# Reading a nanobody interface on a bacterial cupin

The target was a bacterial protein with a cupin type-1 domain, a fold built around a small β-barrel. The site combined a loop near its N-terminus, a strand near its C-terminus and neighbouring parts of the barrel.

Target sequence: MSVKHAEDVEKKDVAAGKDTTIQVLISAQEGPNFALRKFSMLPGGGMPRHTNAVEHEQYVLRGRARVGIGGEDHEVRAGDALFIPEGAIHYYENIGEEPFEFLCIVPNKPDEIKVVEEGC

Starting nanobody: QVQLQESGGGLVQPGGSLRLSCAASGFNFRSYIMSWVRQAPGEGREWVSAILVAKGWTYYADSVKGRFTIARDNVKNTLYLLMDSLKSDDTAVYYCAKSLTLIIEVDDVSIWGQGTQVTVSS

Co-folded model of the target and the binder:
């Protein structure tokens, strides 16, 4: 079992993101069924359209963003909960002037990220 | 069938340069994060560099920043690692890898190439 403060958890760059970091607050080694992660996206940052093999449950802590899920766009803010089905195309764009931060819970199942490319 | 084939390794003097290549086939190269990982003798694998192929966004380990450049050719489905200012600590087998997840870590890759040996010695 564990208790830790997010300030003590390493921020890592998200390779499929712009100005985006992740902190793995509760890892698969600590929790066998779920991982708890915190994302932070600076103004103008975010993630391009992509899919994952696992579902996401997300809760917004701070800021504002445009979020696409399954072809529908939403503006989200602190207090909003998001559900992203596995395989659904989604993206994030911080449209505010402060960091956009959210918690993300995923099952500890094999995942595969695929970026939906734009042609050359 | 997914294949990654590294090449371009060799013996080089300290301060020298090498260009590694990784030919990719059997998957949509442009949909993934591709990375270089290395393993020195008797050591664990160490992540070196990554690129989001579709966008060309690059990432580097602190140990190689300013010396190594990752690149790709989307027409040839080829990943490159340009290594400059090589040091003895860079001696390792270098692997091309297809990443599974958002985090750039050694354990989050779906497939590895065979590796290419880089030896830096006087």
């Amino acid at each position: 079992m564990s208790v830790k403060h997010a300030e003590d958890v390493e921020k890592k760059d998200v390779a499929a993101g712009k100005d985006t970091t992740i902190q793995v607050l509760i890892s698969a080694q600590e929790g066998p069924n779920f991982a708890l992660r915190k994302f932070s996206m600076l103004p103008g940052g975010g993630m391009p359209r992509h899919t994952n093999a696992v579902e996401h449950e997300q809760y917004v802590l701070r800021g504002r963003a445009r979020v696409g899920i399954g072809g529908e766009d939403h503006e989200v803010r602190a207090g909003d909960a998001l559900f992203i089905p596995e395989g659904a195309i989604h993206y994030y764009e911080n449209i505010g002037e402060e960091p956009f931060e959210f918690l993300c819970i995923v099952p500890n199942k094999p995942d595969e990220i695929k970026v939906v490319e734009e042609g050359c | 069938q997914v294949q990654l084939q590294e090449s371009g390794g060799g013996l080089v003097q300290p301060g020298g340069s090498l260009r590694l290549s990784c030919a990719a086939s059997g998957f949509n190269f442009r949909s993934y994060i591709m990375s270089w990982v290395r393993q020195a003798p008797g050591e664990g694998r160490e992540w070196v560099s990554a690129i989001l192929v579709a966008k060309g966004w690059t990432y580097y380990a602190d140990s190689v920043k300013g010396r190594f450049t990752i690149a790709r050719d989307n027409v040839k489905n080829t990943l490159y690692l340009l290594m400059d200012s090589l040091k003895s600590d860079d001696t390792a087998v270098y692997y091309c890898a297809k990443s599974l997840t958002l985090i750039i870590e050694v354990d989050d890759v779906s497939i590895w190439g065979q590796g290419t040996q880089v030896t830096v010695s006087s």

All structures and effects described here came from computation, with nothing measured in the lab. Each step mutated the parent, meaning the best design so far, and was compared with it. Numbering is sequential along each chain, without an antibody scheme, and residues belong to the nanobody unless labelled as the target's.

## CDR2 and CDR3 around the N-terminal loop

Step 1 was Y59->F + L102->I + I104->A. Y59 had hydrogen-bonded to the backbone of target V14, A15 and G17. L102 lay against target V14, F39, M47 and I113, and I104 against target A15. Predicted affinity increased, and this variant became the parent.

F59 stayed against target D13 and A15 without the hydrogen bonds, and A104 only grazed the loop. I102 exchanged target M47 for A16 and kept a backbone hydrogen bond to target A15. These contacts do not reveal which mutation helped.

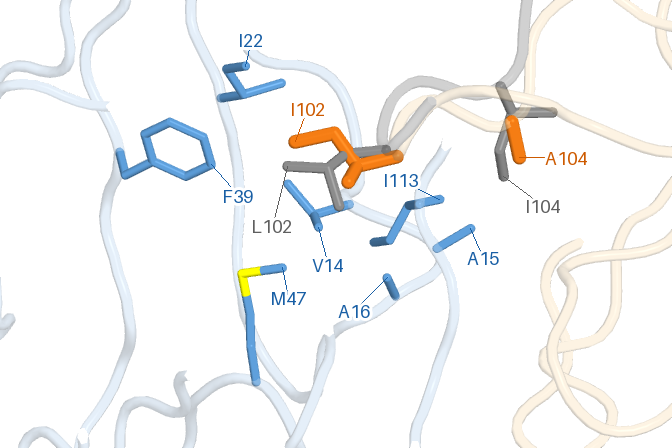
L102->I and I104->A near target V14, A15, F39 and I113, with old side chains gray, new ones orange and target residues blue. Dashes in these pictures mark polar contacts in a single prediction; only those that persist from model to model count as bonds in the text.

Step 2, W57->Y, changed the ring resting on target G17, K18 and P48. The modelled interaction became far weaker, and the nanobody could not be placed reliably. Tyrosine may be too small to span this patch as tryptophan did.

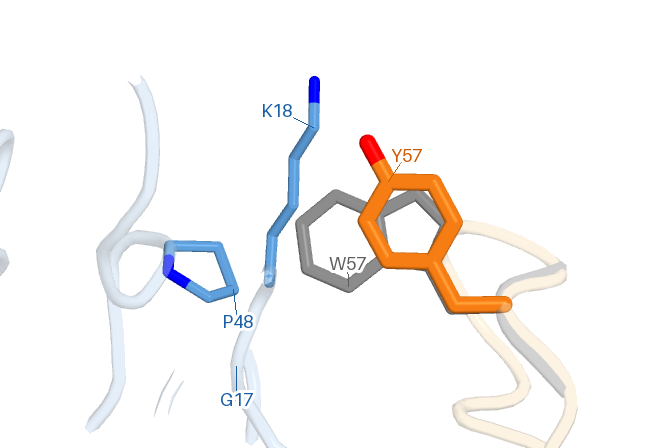
W57->Y overlaid on the parent's pose, beside target G17, K18 and P48.

Step 3, T101->G, removed a side chain from a residue that only brushed target I113. It came out ahead in the prediction and was carried forward. Contact remained marginal, so glycine may have helped by relieving crowding or letting CDR3 bend more freely.

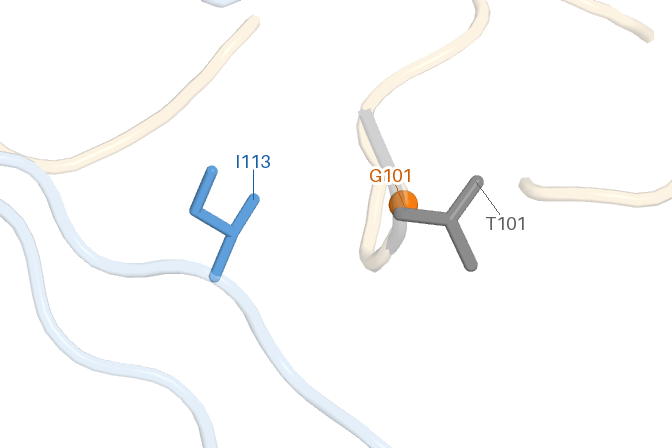
T101->G next to target I113.

## CDR1 and CDR3 along the C-terminal strand

Step 4 combined R30->L + Y32->F + L100->I. R30 had formed a salt bridge with target E117, Y32 lay on target E112 and K114 with a hydrogen bond to the former, and L100 also touched target E112. Predicted affinity decreased, so the parent stayed. F32 and I100 preserved the packing, but the salt bridge and the tyrosine's hydrogen bond were gone, a plausible combined cost.

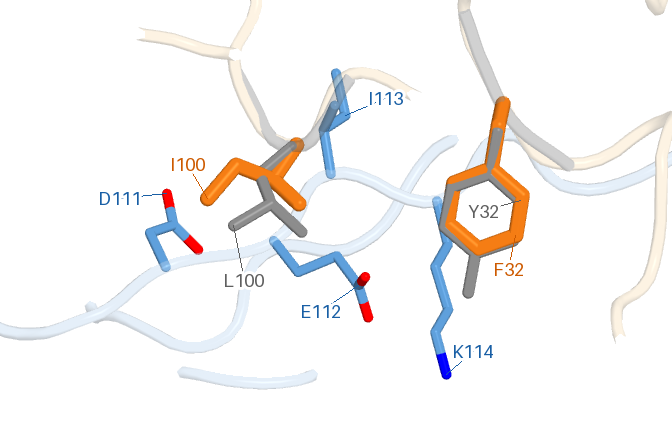
Y32->F and L100->I along target E112, I113 and K114.

Step 5 changed the same residues facing target E117, E112 and K114, using R30->I + Y32->I + L100->K. This set fell far behind in the prediction. I30 touched target E117 without a charge to pair with it, I32 made no lasting contact, and K100 kept only the backbone hydrogen bond to target I113. The strand probably lost too much side-chain support.

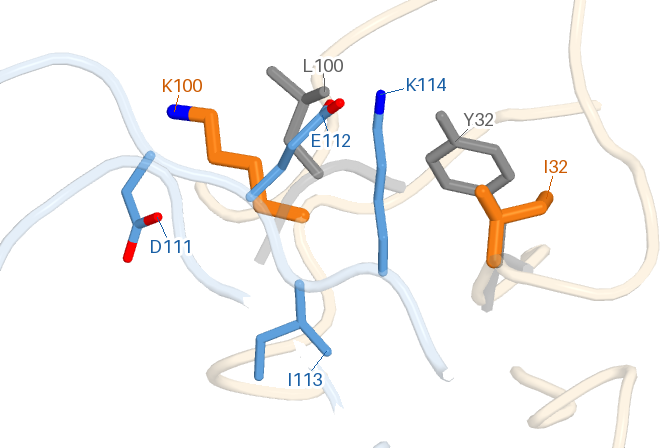
L100->K and Y32->I beside target E112, I113 and K114.

## CDR1 and CDR3 between loop and strand

In step 6, I33->D + I103->V, the first isoleucine had covered target A15 and A16, and the second target K12 and I22. Predicted affinity dropped sharply, with no dependable binding geometry. Burying a carboxylate against alanines is a likely penalty, although the shorter valine may have contributed.

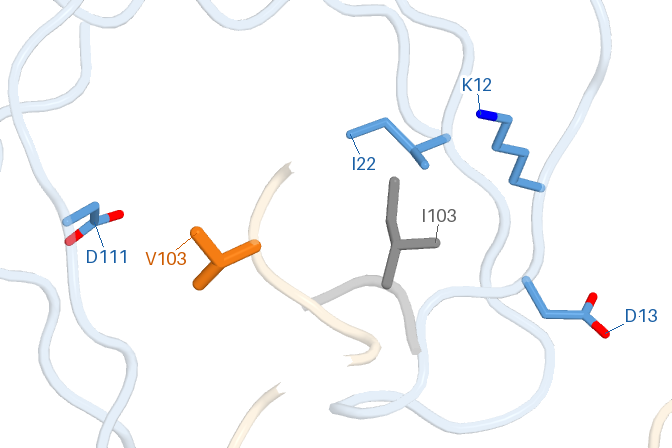
I103->V overlaid on the parent's pose, near target K12 and I22.

Step 7, Y32->L + G101->L, replaced the ring on target E112 and K114 and the glycine beside target I113. The modelled interaction weakened greatly, and its arrangement was uncertain. Losing the ring, crowding the glycine's position, or both could be responsible.

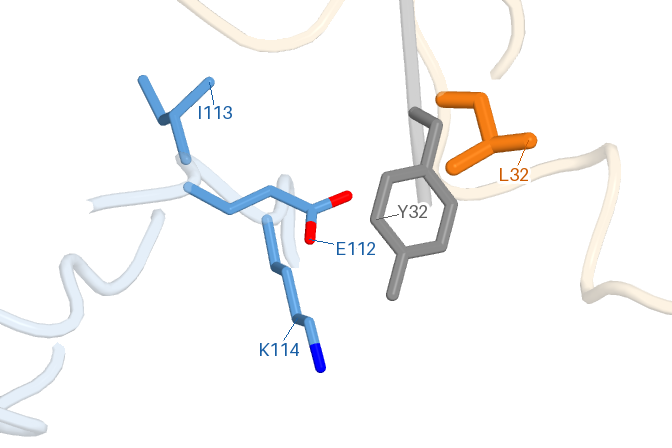
Y32->L by target E112, I113 and K114.

Step 8 introduced I33->F + A104->Y + E105->Y. I33 had sat on target A15 and A16, A104 skimmed target A15, and E105 formed a salt bridge with target K12. The variant came out far behind in the prediction and had no trustworthy placement. The rings may have been too bulky here, and tyrosine could not replace the negative charge.

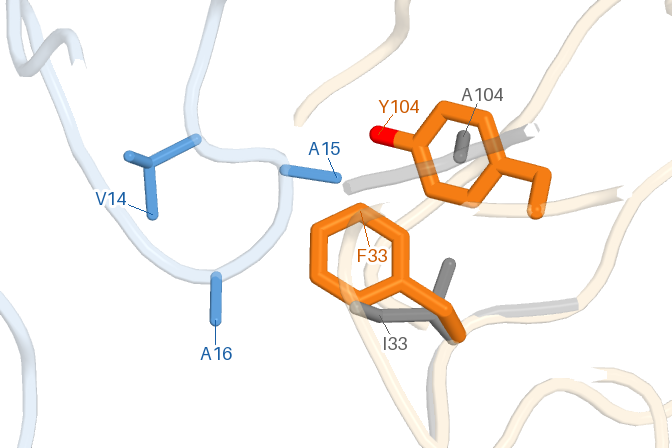
I33->F and A104->Y overlaid on the parent's pose, with target V14, A15 and A16.

Step 9 was Y32->R + G101->A + I103->L, at residues facing target E112 and K114, target I113, and target K12 and I22, respectively. It was expected to reduce affinity substantially. R32 gained a salt bridge to target E112 and a hydrogen bond to the target I113 backbone, while A101 and L103 kept their predecessors' contacts. However, L100 lost its packing on target E112, and I102 left target A16, suggesting that attractive new bonds can accompany a poorer overall fit.

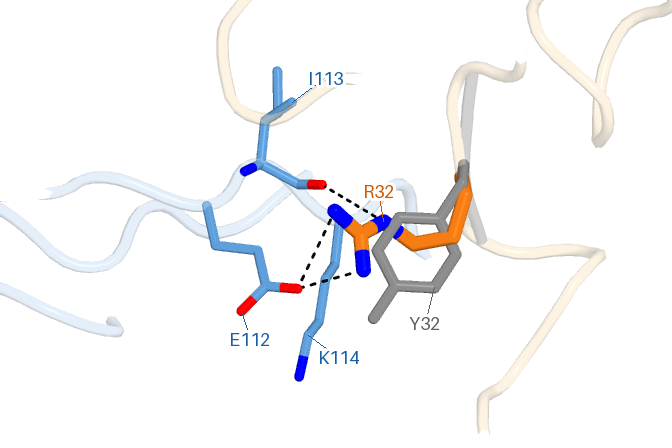
Y32->R alongside target E112, I113 and K114.

## Backbone pairing and the side chains around it

Step 10 paired S31->M + S99->Q. S31 had shared a backbone hydrogen bond with target V115, whereas S99 had no stable partner on the target. The modelled interaction got stronger, making this the new parent.

M31 kept the backbone bond and added packing against target K114, while Q99 lightly touched target A15. Elsewhere, F59 reached target V14, and A104 formed a backbone hydrogen bond with target D13. Methionine suits the hydrocarbon stem of a lysine, but neither mutation was tested alone.

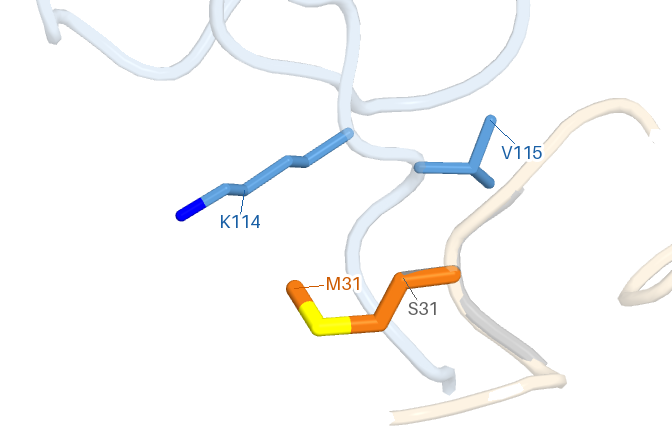
S31->M beside target K114 and V115.

Step 11, L100->N, put a polar side chain where leucine had touched target E112 and paired with the backbone of target I113. Predicted affinity was essentially unchanged, and leucine was retained. Asparagine kept both contacts, so the backbone may matter more here than hydrophobicity.

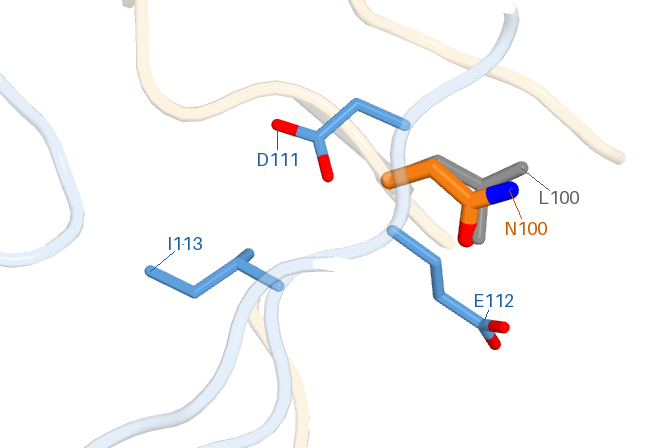
L100->N near target D111, E112 and I113.

Step 12 was W57->Y + L100->N + I102->L. W57 had covered target G17, K18 and P48, L100 met target E112, and I102 nestled among target V14, F39 and I113. Predicted affinity decreased steeply.

Y57 no longer reached target P48, and N100 lost the packing on target E112. The hydrogen bonds from Y32 to target E112 and from A104 to target D13 disappeared, although L102 added a backbone bond to target A16. Given step 2, the missing tryptophan was the likeliest cause.

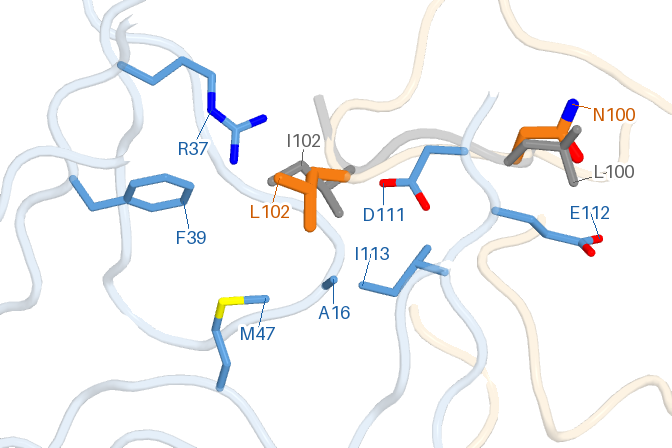
I102->L and L100->N among target A16, F39, E112 and I113.

Step 13 made I33->L + L52->S + L100->I, where the old side chains had touched target A15 and A16, target A16 and V115, and target E112, respectively. It landed far behind in the prediction. L33 traded target A15 for V115, S52 scarcely reached the target, and I100 kept the existing contacts. K55 left target P48, and F59 shifted along the loop. Shrinking L52 may have opened a gap and unsettled CDR2.

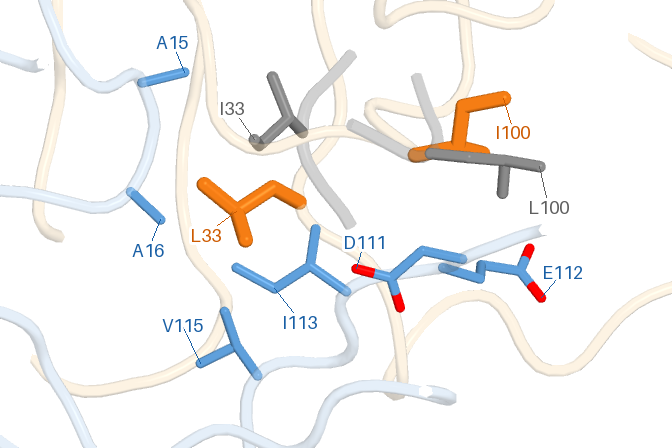
I33->L and L100->I with target A15, A16, E112 and V115.

## Aromatic positions and their neighbours

Step 14, Y32->F + E105->D, altered the hydrogen-bond donor to target E112 and the salt-bridge partner of target K12. The prediction was about level, so the parent stood. F32 retained the ring packing and D105 the salt bridge, suggesting that neither the hydroxyl nor the longer acid was essential.

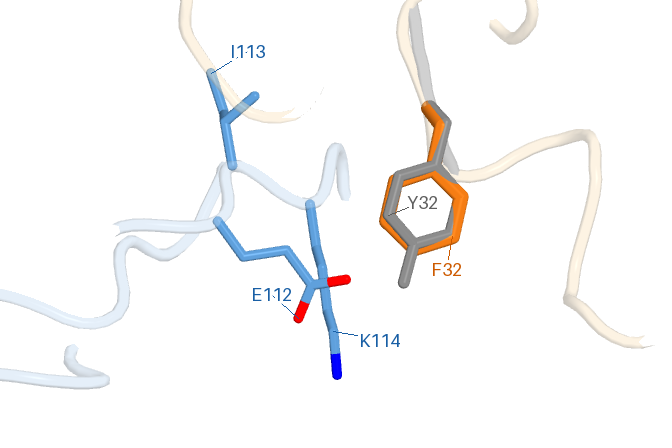
Y32->F against target E112, I113 and K114.

Step 15 tried M31->D + Y32->H + G101->F. M31 and Y32 had both leaned on target K114, with Y32 also on target E112 and G101 close to target I113. The modelled interaction was much weaker, and no reliable complex emerged. Phenylalanine may not fit where glycine sat, though the CDR1 mutations could also have hurt.

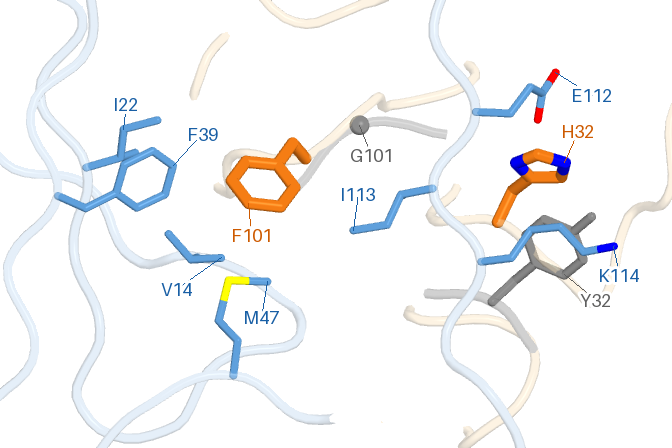
G101->F and Y32->H amid target F39, E112, I113 and K114.

Step 16 was Y32->W + F59->Y + L100->T. Y32 and L100 had both met target E112, while F59 lay along target D13, V14 and A15. These mutations were expected to reduce affinity. W32 kept the packing without the hydrogen bond, and T100 preserved the leucine's contacts. Y59 bonded to the target G17 backbone but left target D13. The added bond apparently did not offset the other changes.

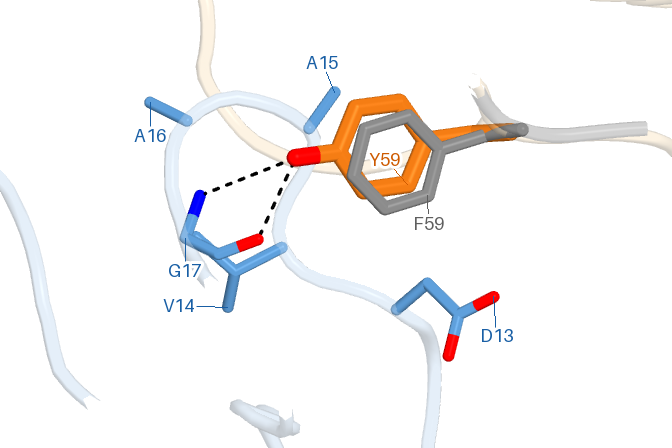
F59->Y along the target loop from D13 to G17.

Step 17, M31->W + L52->F + I102->F, enlarged the residues on target K114, on target A16 and V115, and among target V14, F39 and I113. Predicted affinity fell heavily, leaving the binding geometry unresolved. At least one ring probably exceeded the available space.

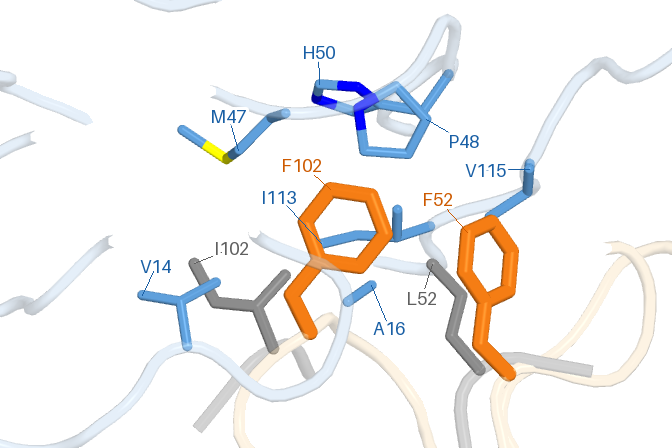
I102->F and L52->F near target V14, A16, I113 and V115.

## The whole interface

The best design was the parent established in step 10, which came out far ahead of the start in the prediction and had a confidently modelled interface. It carried S31->M + Y59->F + S99->Q + T101->G + L102->I + I104->A.

Its sequence: QVQLQESGGGLVQPGGSLRLSCAASGFNFRMYIMSWVRQAPGEGREWVSAILVAKGWTFYADSVKGRFTIARDNVKNTLYLLMDSLKSDDTAVYYCAKQLGIIAEVDDVSIWGQGTQVTVSS

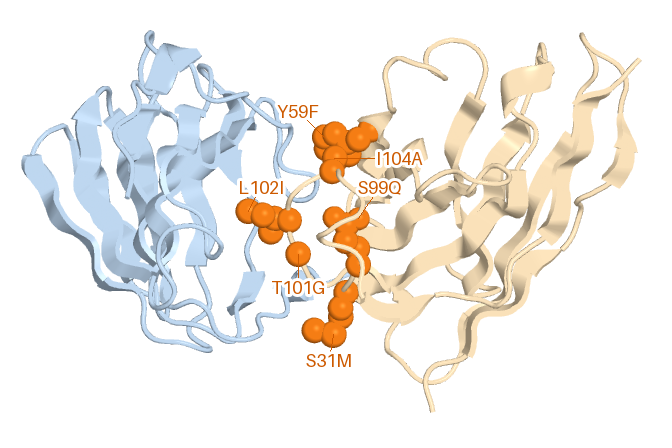
The final complex, with the target pale blue, the nanobody pale orange and side chains that differ from the start as orange spheres.

Against this target, the predictions favored backbone pairing on both sides of the site: positions 31 and 100 with the C-terminal strand, and 102 and 104 with the N-terminal loop. Around those bonds, they favored medium-sized aliphatic side chains at 33, 52, 102 and 103. The clearest individual preferences were tryptophan at 57 and glycine at 101, while M31, F59, Q99 and A104 were supported only in combination.

Position 32 accepted tyrosine or phenylalanine, 100 accepted leucine or asparagine, and 105 accepted either acid opposite target K12. R30 and K98 supplied positive charges for target E117 and E112. Mostly on the evidence of combined mutations, the predictions argued against a charge at 33, a small polar residue at 52, and bulky rings at 33, 52, 101, 102 or 104.